The starting design was a 112-residue nanobody set against a probable nicotinate-nucleotide adenylyltransferase from Clostridia. All structures and changes in binding were computed, not measured in the lab.

Target sequence: MKIGIFGGTFNPPHNGHLRLIETFADKLELDKVLVIPDKRPVHKICEDLALDSDRAELCRRTFTGKNYEVSTMEIDRDTDSYMIFTVNEILSKYKDAQLFLIIGSDMFLSFHKWYKYREIMKKCTLCVMSREDEDTVKALRSYAFSTLHIYMPSNEANGIIISPSSPLEISSTEIRQKISAGEDVSDVLTKEAYEFIKERGMYGYAKK

Starting design: EVQLVESGGGLVQAGGSLRLSCVASGITIQYQTLAWYRQPPGNERDWVATITQWAPAYADSVKGRFTVSRDNAKNTLYLQMNSLEPEDTATYYCWDLRRSIWGQGTLVTVSS

Predicted complex (target, then binder):
């Protein structure tokens, strides 16, 4: 059974996130993608971070594909949450699963700072969404070698898959700024997610 | 509109130091993934260093000698280059990952 793992803050989730998991689900023929919103940090000031339950609901309204499942396992955890804990919990439920950790280029470029990242790599294939340009791919493969000590003679090697694709120029920060300014964002969110934001008055939305 | 403007290049002796600056406008760099690239004369553009909102990372050829940092108050990305070698001679570019926006470049020449 092939399971994708897609973590993030999702504040809000958007069509760029959806495009990312669709790309890898199709490429790898994933049986399931677990979408896992992260837990609010206890010791960090988080401007404009929506409630954990609201971010989970936005994920349910964004990631509606047949094989996508939103899990609150990180949100529900009593302690600080790290991806290795999430990976181990998934393996306890799906003992023979082949795990694919799906991340963006910016998160990959700091992967060496993730708690027990070497253990994560023993248990998961890293799936990195990249821009199609040669400079971006070169940076990702060079980072793998210099910082992770993993030689990549190609875009798929040694537990890492780099998938070059056309970028979607969307950020959650820009979406929040547009909503607060009264600008329409229906082109970058699902209808159901945007209606939830409006109903809840999230991100400074002025309800009529 | 987003703009990146590099400065601080010049001629330096081998073993010397330089600090490059990249002043950003149209974005707040604090949460952006930014990078330094360099293009040696007659060669392809090579990755030097990246800084994300969480951490920097470096190419092997510069690790331990170069440091990337940012000053959020000045909206400026820096590259501190120490122990410069003739092989470091290149035009250095600042780059924004998400928008694929390049600066104009600043030339660094390291003489032996």
């Amino acid at each position: 059974m092939k399971i994708g793992i897609f973590g993030g803050t999702f504040n809000p989730p958007h069509n760029g996130h959806l495009r990312l998991i669709e790309t890898f689900a199709d490429k790898l023929e994933l049986d399931k993608v677990l979408v896992i919103p992260d837990k609010r940090p206890v010791h960090k000031i988080c401007e404009d971070l929506a409630l954990d339950s609201d971010r989970a609901e936005l994920c349910r309204r964004t990631f509606t594909g047949k094989n996508y499942e939103v899990s609150t396992m990180e949100i529900d955890r009593d302690t600080d949450s790290y991806m290795i804990f999430t990976v181990n919990e998934i393996l306890s439920k799906y003992k023979d699963a082949q795990l694919f950790l799906i991340i963006g280029s910016d998160m990959f470029l700091s992967f060496h700072k993730w708690y027990k990242y070497r253990e994560i790599m023993k248990k998961c294939t890293l799936c990195v969404m990249s821009r199609e340009d040669e400079d971006t791919v070169k940076a990702l493969r060079s980072y793998a070698f210099s910082t992770l000590h993993i030689y990549m003679p190609s875009n798929e090697a040694n537990g890492i898959i780099i998938s070059p694709s056309s970028p979607l120029e969307i950020s959650s920060t820009e979406i929040r700024q547009k909503i607060s300014a009264g600008e329409d964002v229906s082109d970058v969110l699902t209808k159901e997610a945007y209606e939830f934001i409006k109903e809840r008055g999230m991100y400074g939305y002025a309800k009529k | 509109e987003v703009q990146l403007v590099e400065s601080g290049g010049g001629l330096v002796q081998a073993g010397g130091s330089l600090r490059l600056s990249c002043v950003a406008s149209g974005i707040t760099i604090q949460y952006q993934t930014l990078a330094w690239y360099r293009q040696p004369p007659g060669n392809e553009r090579d990755w030097v260093a990246t800084i994300t909102q969480w951490a920097p990372a470096y190419a092997d050829s510069v690790k331990g000698r170069f440091t990337v940092s940012r000053d959020n108050a000045k909206n400026t990305l820096y590259l501190q280059m120490n122990s410069l070698e003739p092989e470091d001679t290149a035009t250095y570019y600042c780059w924004d990952l998400r928008r694929s926006i390049w600066g104009q470049g600043t030339l660094v020449t390291v003489s032996s």

Numbering runs sequentially along each chain. The binder's CDR2 loop lay across target helices, reaching Asp106, Leu109, Ser110 and Tyr143. In CDR3, Leu97 rested against target Ser105 and Asp106, while Arg98 and Arg99 formed salt bridges with target Glu174. The framework covered the target's helical stretch from Asp135 to Ser146.

## Variant 1: Pro56Thr

Pro56Thr was flagged as probably binding more tightly than the starting design. In CDR2, proline had only grazed target His112, whereas threonine made a backbone hydrogen bond to it, perhaps because replacing proline frees a backbone NH and relaxes the loop. Binder Ala55 and Ser100 also gained contacts with target Ser110 and Arg131, respectively. The mutation was kept.

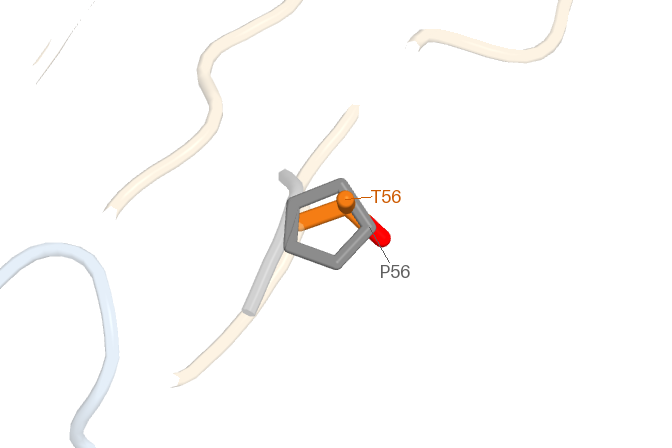
Pro56Thr, with the old side chain gray and the new one orange; target residues, blue in other close-ups, are too distant to appear. Throughout, dashed lines are the polar contacts of just the one model drawn; the text follows the consensus of the predictions, so the two can differ.

## Variant 2: Ala59Gln + Ser100Gln

The binder with Ala59Gln + Ser100Gln was predicted to fall far short of the best design so far. Gln59 hydrogen-bonded to target Ser146, and Gln100 to target Thr136, but binder Tyr58 lost its backbone hydrogen bond to target Ser146. New bonds from flexible side chains may not have repaid that loss.

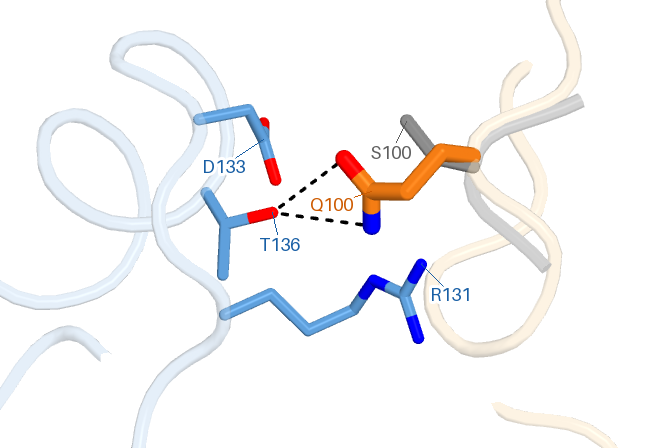
Ser100Gln beside target Arg131, Asp133 and Thr136.

## Variant 3: Leu97Val + Ser100Lys

Prediction placed Leu97Val + Ser100Lys far below the best design so far. Leu97 had touched target Ser105 and Asp106, and Ser100 target Arg131. The variant had no reliable pose, but valine may have been too short, or lysine repelled by the arginine.

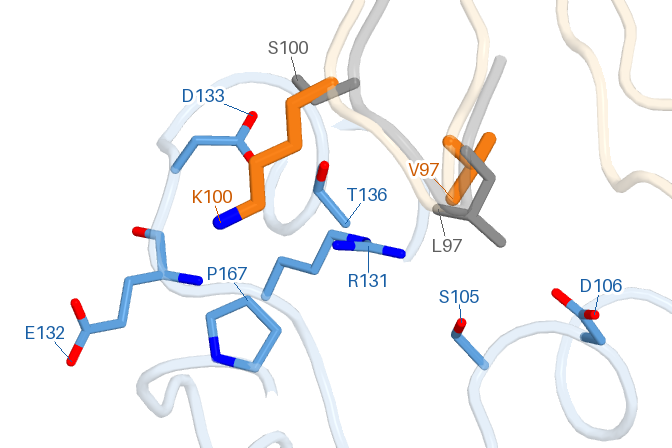
Leu97Val + Ser100Lys near target Ser105, Asp106 and Arg131.

## Variant 4: Ala55Gly

With Ala55Gly, the target was expected to be held much more weakly. Alanine had rested against target Ser110, and without it the binder could not be placed with confidence. Glycine removes the methyl group and adds backbone freedom, which may have unsettled CDR2.

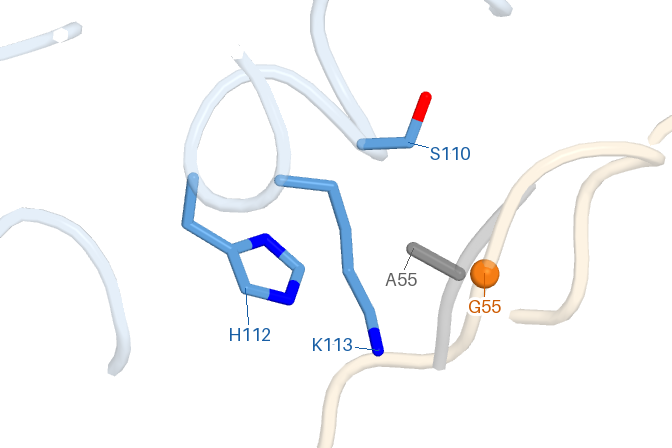
Ala55Gly beside target Ser110, His112 and Lys113.

## Variant 5: Ala57Met

The Ala57Met variant's affinity was estimated to be far lower than that of the best design so far. This CDR2 alanine had sat against target Tyr143. No dependable pose emerged, possibly because a long methionine could not fit beside the aromatic ring.

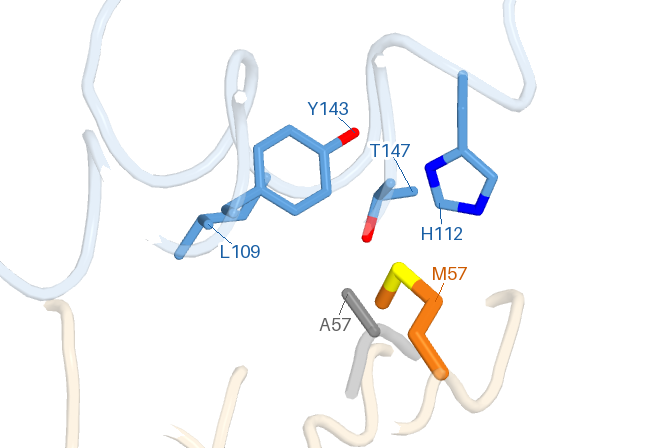
Ala57Met among target Leu109, His112, Tyr143 and Thr147.

## Variant 6: Thr33Lys

Modelling indicated that Thr33Lys greatly weakened the interface. In CDR1, Thr33 had only brushed target Asp106 and Leu109. Lysine could in principle pair with the aspartate, but the pose became uncertain; a long, charged side chain may have been unwelcome beside the leucine.

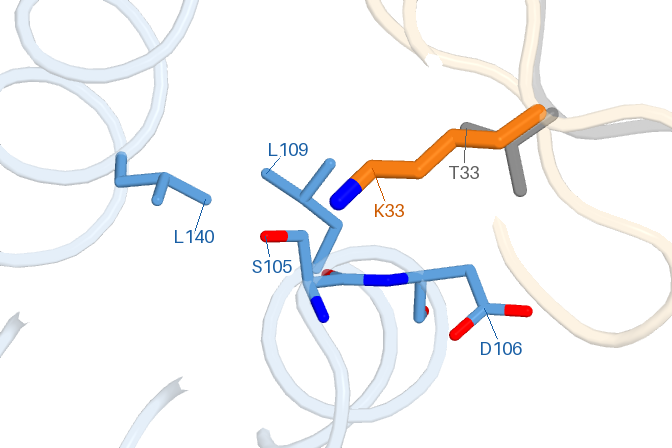
Thr33Lys laid onto the earlier pose, near target Asp106 and Leu109.

## Variant 7: Thr33Ile + Arg98Trp

Thr33Ile + Arg98Trp was flagged as probably binding far more loosely than the best design so far. Thr33 had made little contact, but Arg98 had engaged target Arg131 by a backbone hydrogen bond, Ile170 by packing and Glu174 by a salt bridge. Losing the charge was a plausible cause, though the pose was unresolved and neither mutation was tried alone.

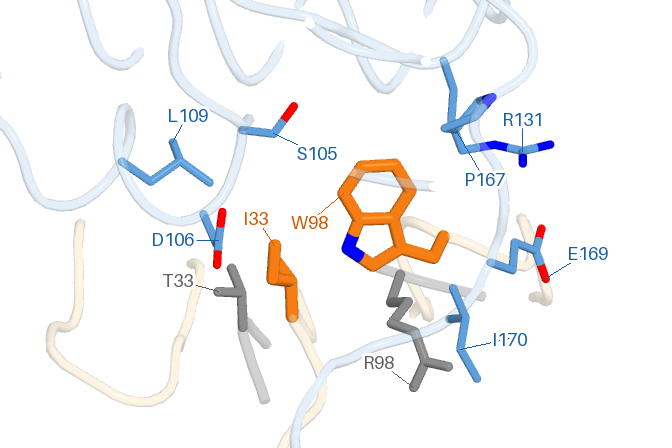
Thr33Ile + Arg98Trp near target Asp106, Leu109, Arg131 and Ile170.

## Variant 8: Thr52Ala + Leu97Phe

The binder with Thr52Ala + Leu97Phe was predicted to trail the best design so far by a wide margin. Alanine could not reproduce Thr52's hydrogen bond to target Ser110, and phenylalanine may have crowded target Ser105 and Asp106. Without a trustworthy pose, either remained a possible cause.

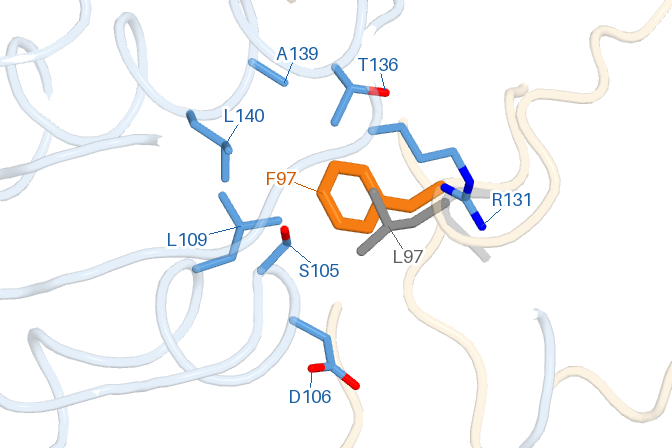
Leu97Phe among target Ser105, Asp106, Leu109 and Thr136.

## Variant 9: Trp54Asp + Ala55Gly

Computation ranked Trp54Asp + Ala55Gly far below the best design so far. Trp54 had hydrogen-bonded to the backbone of target His43 and also touched target Lys44, Asp106, Met107 and Ser110. No clear pose remained. Losing the broad ring may have hurt, but Ala55Gly alone had already caused a large drop.

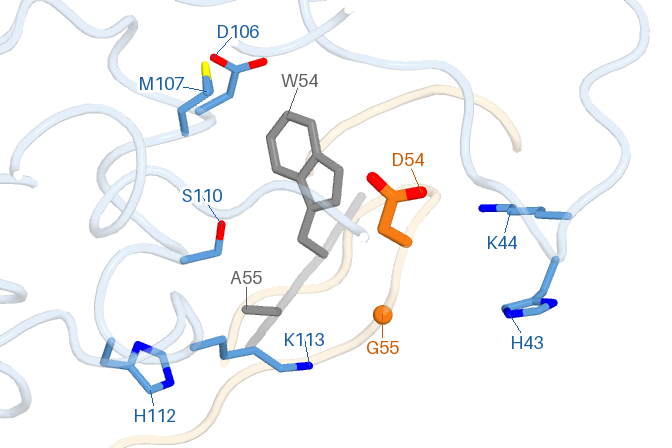
Trp54Asp + Ala55Gly near target His43, Asp106, Met107 and Ser110.

## Variant 10: Tyr58Ser + Ser100Trp

With Tyr58Ser + Ser100Trp, a much weaker hold on the target was expected. Tyr58 had bonded through its backbone to target Ser146, and Ser100 had touched target Arg131. The new placement was uncertain; serine may have supported CDR2 less well, or tryptophan may have been too bulky.

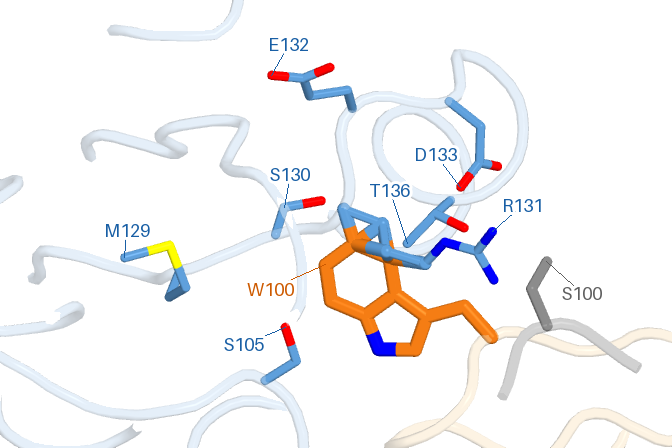
Ser100Trp beside target Arg131, Asp133 and Thr136.

## Variant 11: Thr52Asn + Arg98Lys

The affinity of Thr52Asn + Arg98Lys was estimated to exceed that of the best design so far, which still carried only Pro56Thr. Position 52 exchanged its contacts with target Leu109 and Ser110 for a hydrogen bond to the backbone of target Asp106, a natural role for an amide. Lys98 preserved the bonds to target Arg131 and Glu174.

Packing was lost between position 98 and target Ile170, and between binder Trp54 and target Asp106. The new hydrogen bond may have outweighed these losses, but neither mutation could be credited separately. Both were kept.

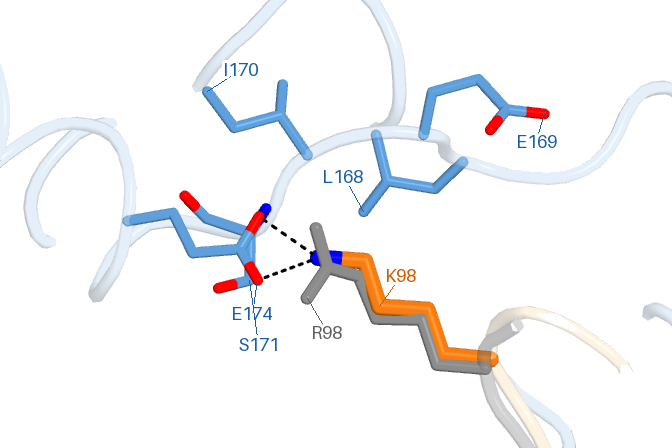
Arg98Lys beside target Ile170, Ser171 and Glu174.

## Variant 12: Leu97Val + Ser100Arg

As modelled, Leu97Val + Ser100Arg sharply weakened the interface. Like variant 3, it shortened the side chain facing target Ser105 and Asp106, put a positive charge near target Arg131, and left the pose undefined. The shared valine, the charge or both could have been responsible.

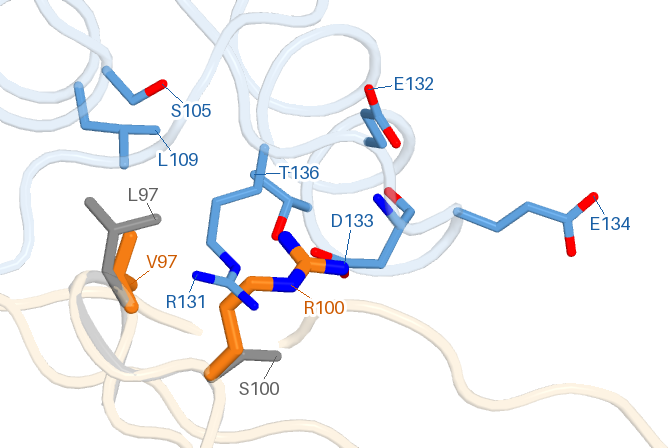
Leu97Val + Ser100Arg laid onto the earlier pose, near target Ser105, Arg131 and Asp133.

## Variant 13: Trp54Asp

Trp54Asp alone was flagged as probably binding more loosely than the best design so far. Tryptophan by now lay against target Met107, whereas aspartate only skimmed target Ser110 and Lys113. The loss of hydrophobic contact was the likely cost.

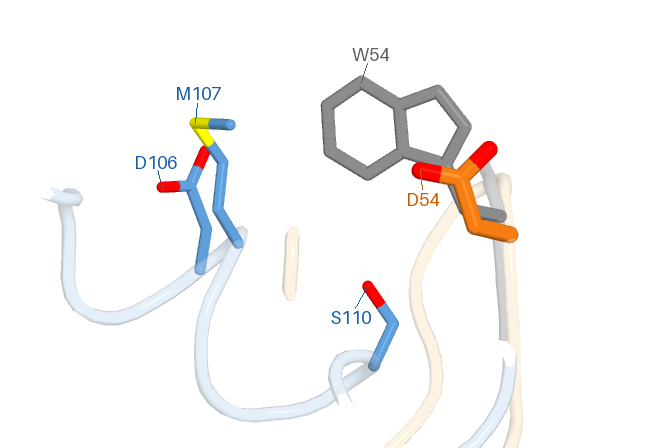
Trp54Asp beside target Asp106, Met107 and Ser110.

## Variant 14: Gln32Asn + Ser100Asn

The binder with Gln32Asn + Ser100Asn was predicted to outbind the best design so far. Position 32 in CDR1 made no consistent target contact before or after, and Asn100 touched target Arg131 as serine had. The contacts did not explain the gain. Both mutations were kept.

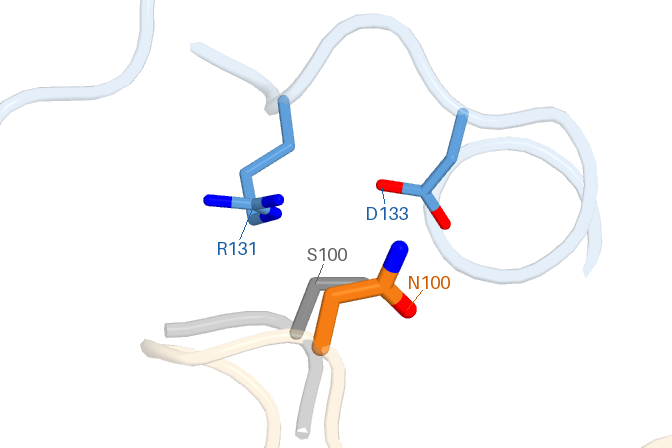
Ser100Asn beside target Arg131 and Asp133.

## Variant 15: Ala55Phe

Prediction put Ala55Phe far below the best design so far. Alanine's contact with target Ser110 gave way to an uncertain pose, suggesting that a site suited to a methyl group had no room for a ring.

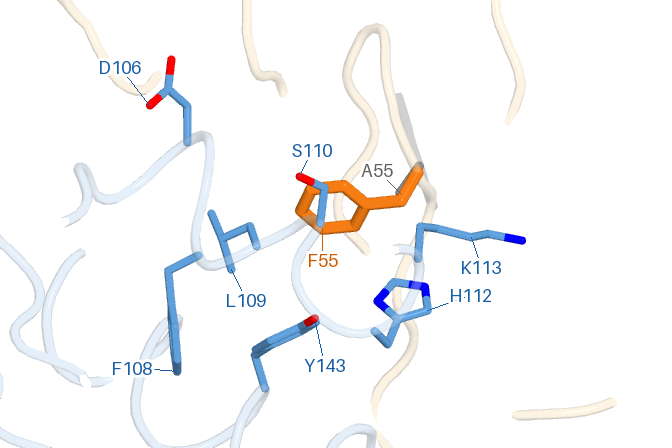
Ala55Phe laid onto the earlier pose, near target Leu109, Ser110 and Lys113.

## Variant 16: Leu97His

With Leu97His, the target was expected to be held far less tightly. Leucine had fitted against target Ser105 and Asp106, but histidine yielded no convincing pose. Despite those polar neighbours, the site seemed to prefer leucine's aliphatic shape to a flat, polar ring.

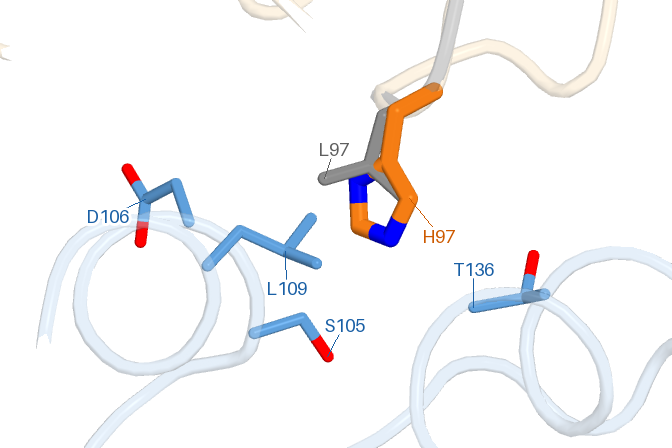
Leu97His laid onto the earlier pose, near target Ser105, Asp106 and Leu109.

## Variant 17: Ala55Met

The Ala55Met variant's estimated affinity was far lower than that of the best design so far. Even a flexible replacement beside target Ser110 left the pose unresolved. Together with glycine and phenylalanine, this suggested that position 55 needed a side chain, but a very small one.

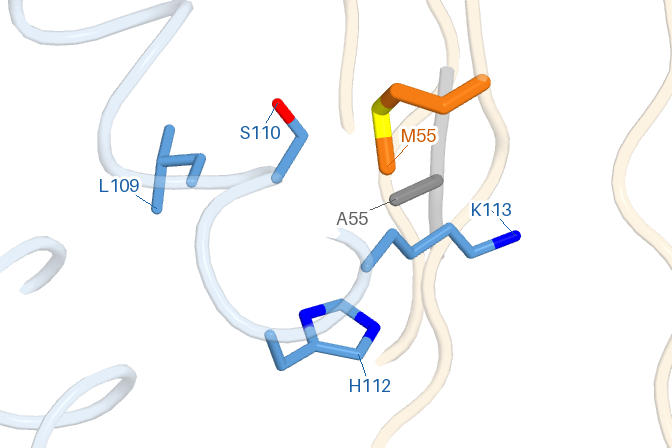
Ala55Met beside target Leu109, Ser110, His112 and Lys113.

## Variant 18: Asn100Pro

Modelling indicated that Asn100Pro left the interface about as strong as in the best design so far. Proline maintained the contact with target Arg131, so asparagine's amide was probably not essential. The mutation was not adopted.

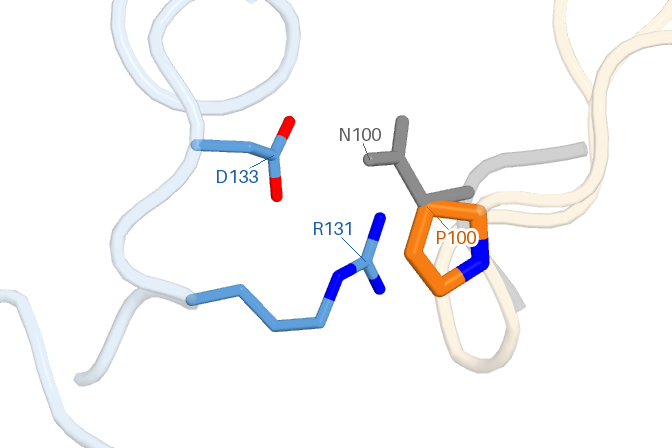
Asn100Pro beside target Arg131 and Asp133.

## What this target wants from a binder

The best design overall was variant 14, carrying Gln32Asn + Thr52Asn + Pro56Thr + Arg98Lys + Ser100Asn. It was predicted to bind far better than the start, with a confidently modelled interface.

Final design: EVQLVESGGGLVQAGGSLRLSCVASGITIQYNTLAWYRQPPGNERDWVATINQWATAYADSVKGRFTVSRDNAKNTLYLQMNSLEPEDTATYYCWDLKRNIWGQGTLVTVSS

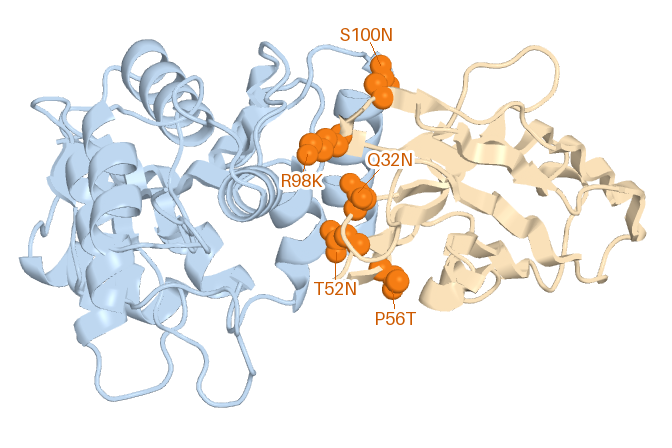
The final complex, with the target pale blue, the binder pale orange and the mutated side chains as orange spheres.

The predicted interface rested partly on framework residues that were never varied. Binder Tyr37 and Trp102 met target Asp135, binder Glu44 and Arg45 formed salt bridges with target Lys138 and Asp135, and binder Trp47 covered target Ala139, Ser142 and Tyr143.

In CDR2, the predictions favored alanines at 55 and 57 against target Ser110 and Tyr143, tryptophan at 54 against target Met107, and backbone-mediated hydrogen bonds linking Asn52, Thr56 and Tyr58 to target Asp106, His112 and Ser146. In CDR3, they favored leucine at 97, a positive charge at 98 for target Glu174, and a compact, neutral residue at 100 beside target Arg131.

They disfavored glycine at 55, bulk at 55 or 57, aspartate at 54, lysine at 33 and histidine at 97. Long or bulky residues at 100 also fared poorly, although these were only tried alongside other mutations.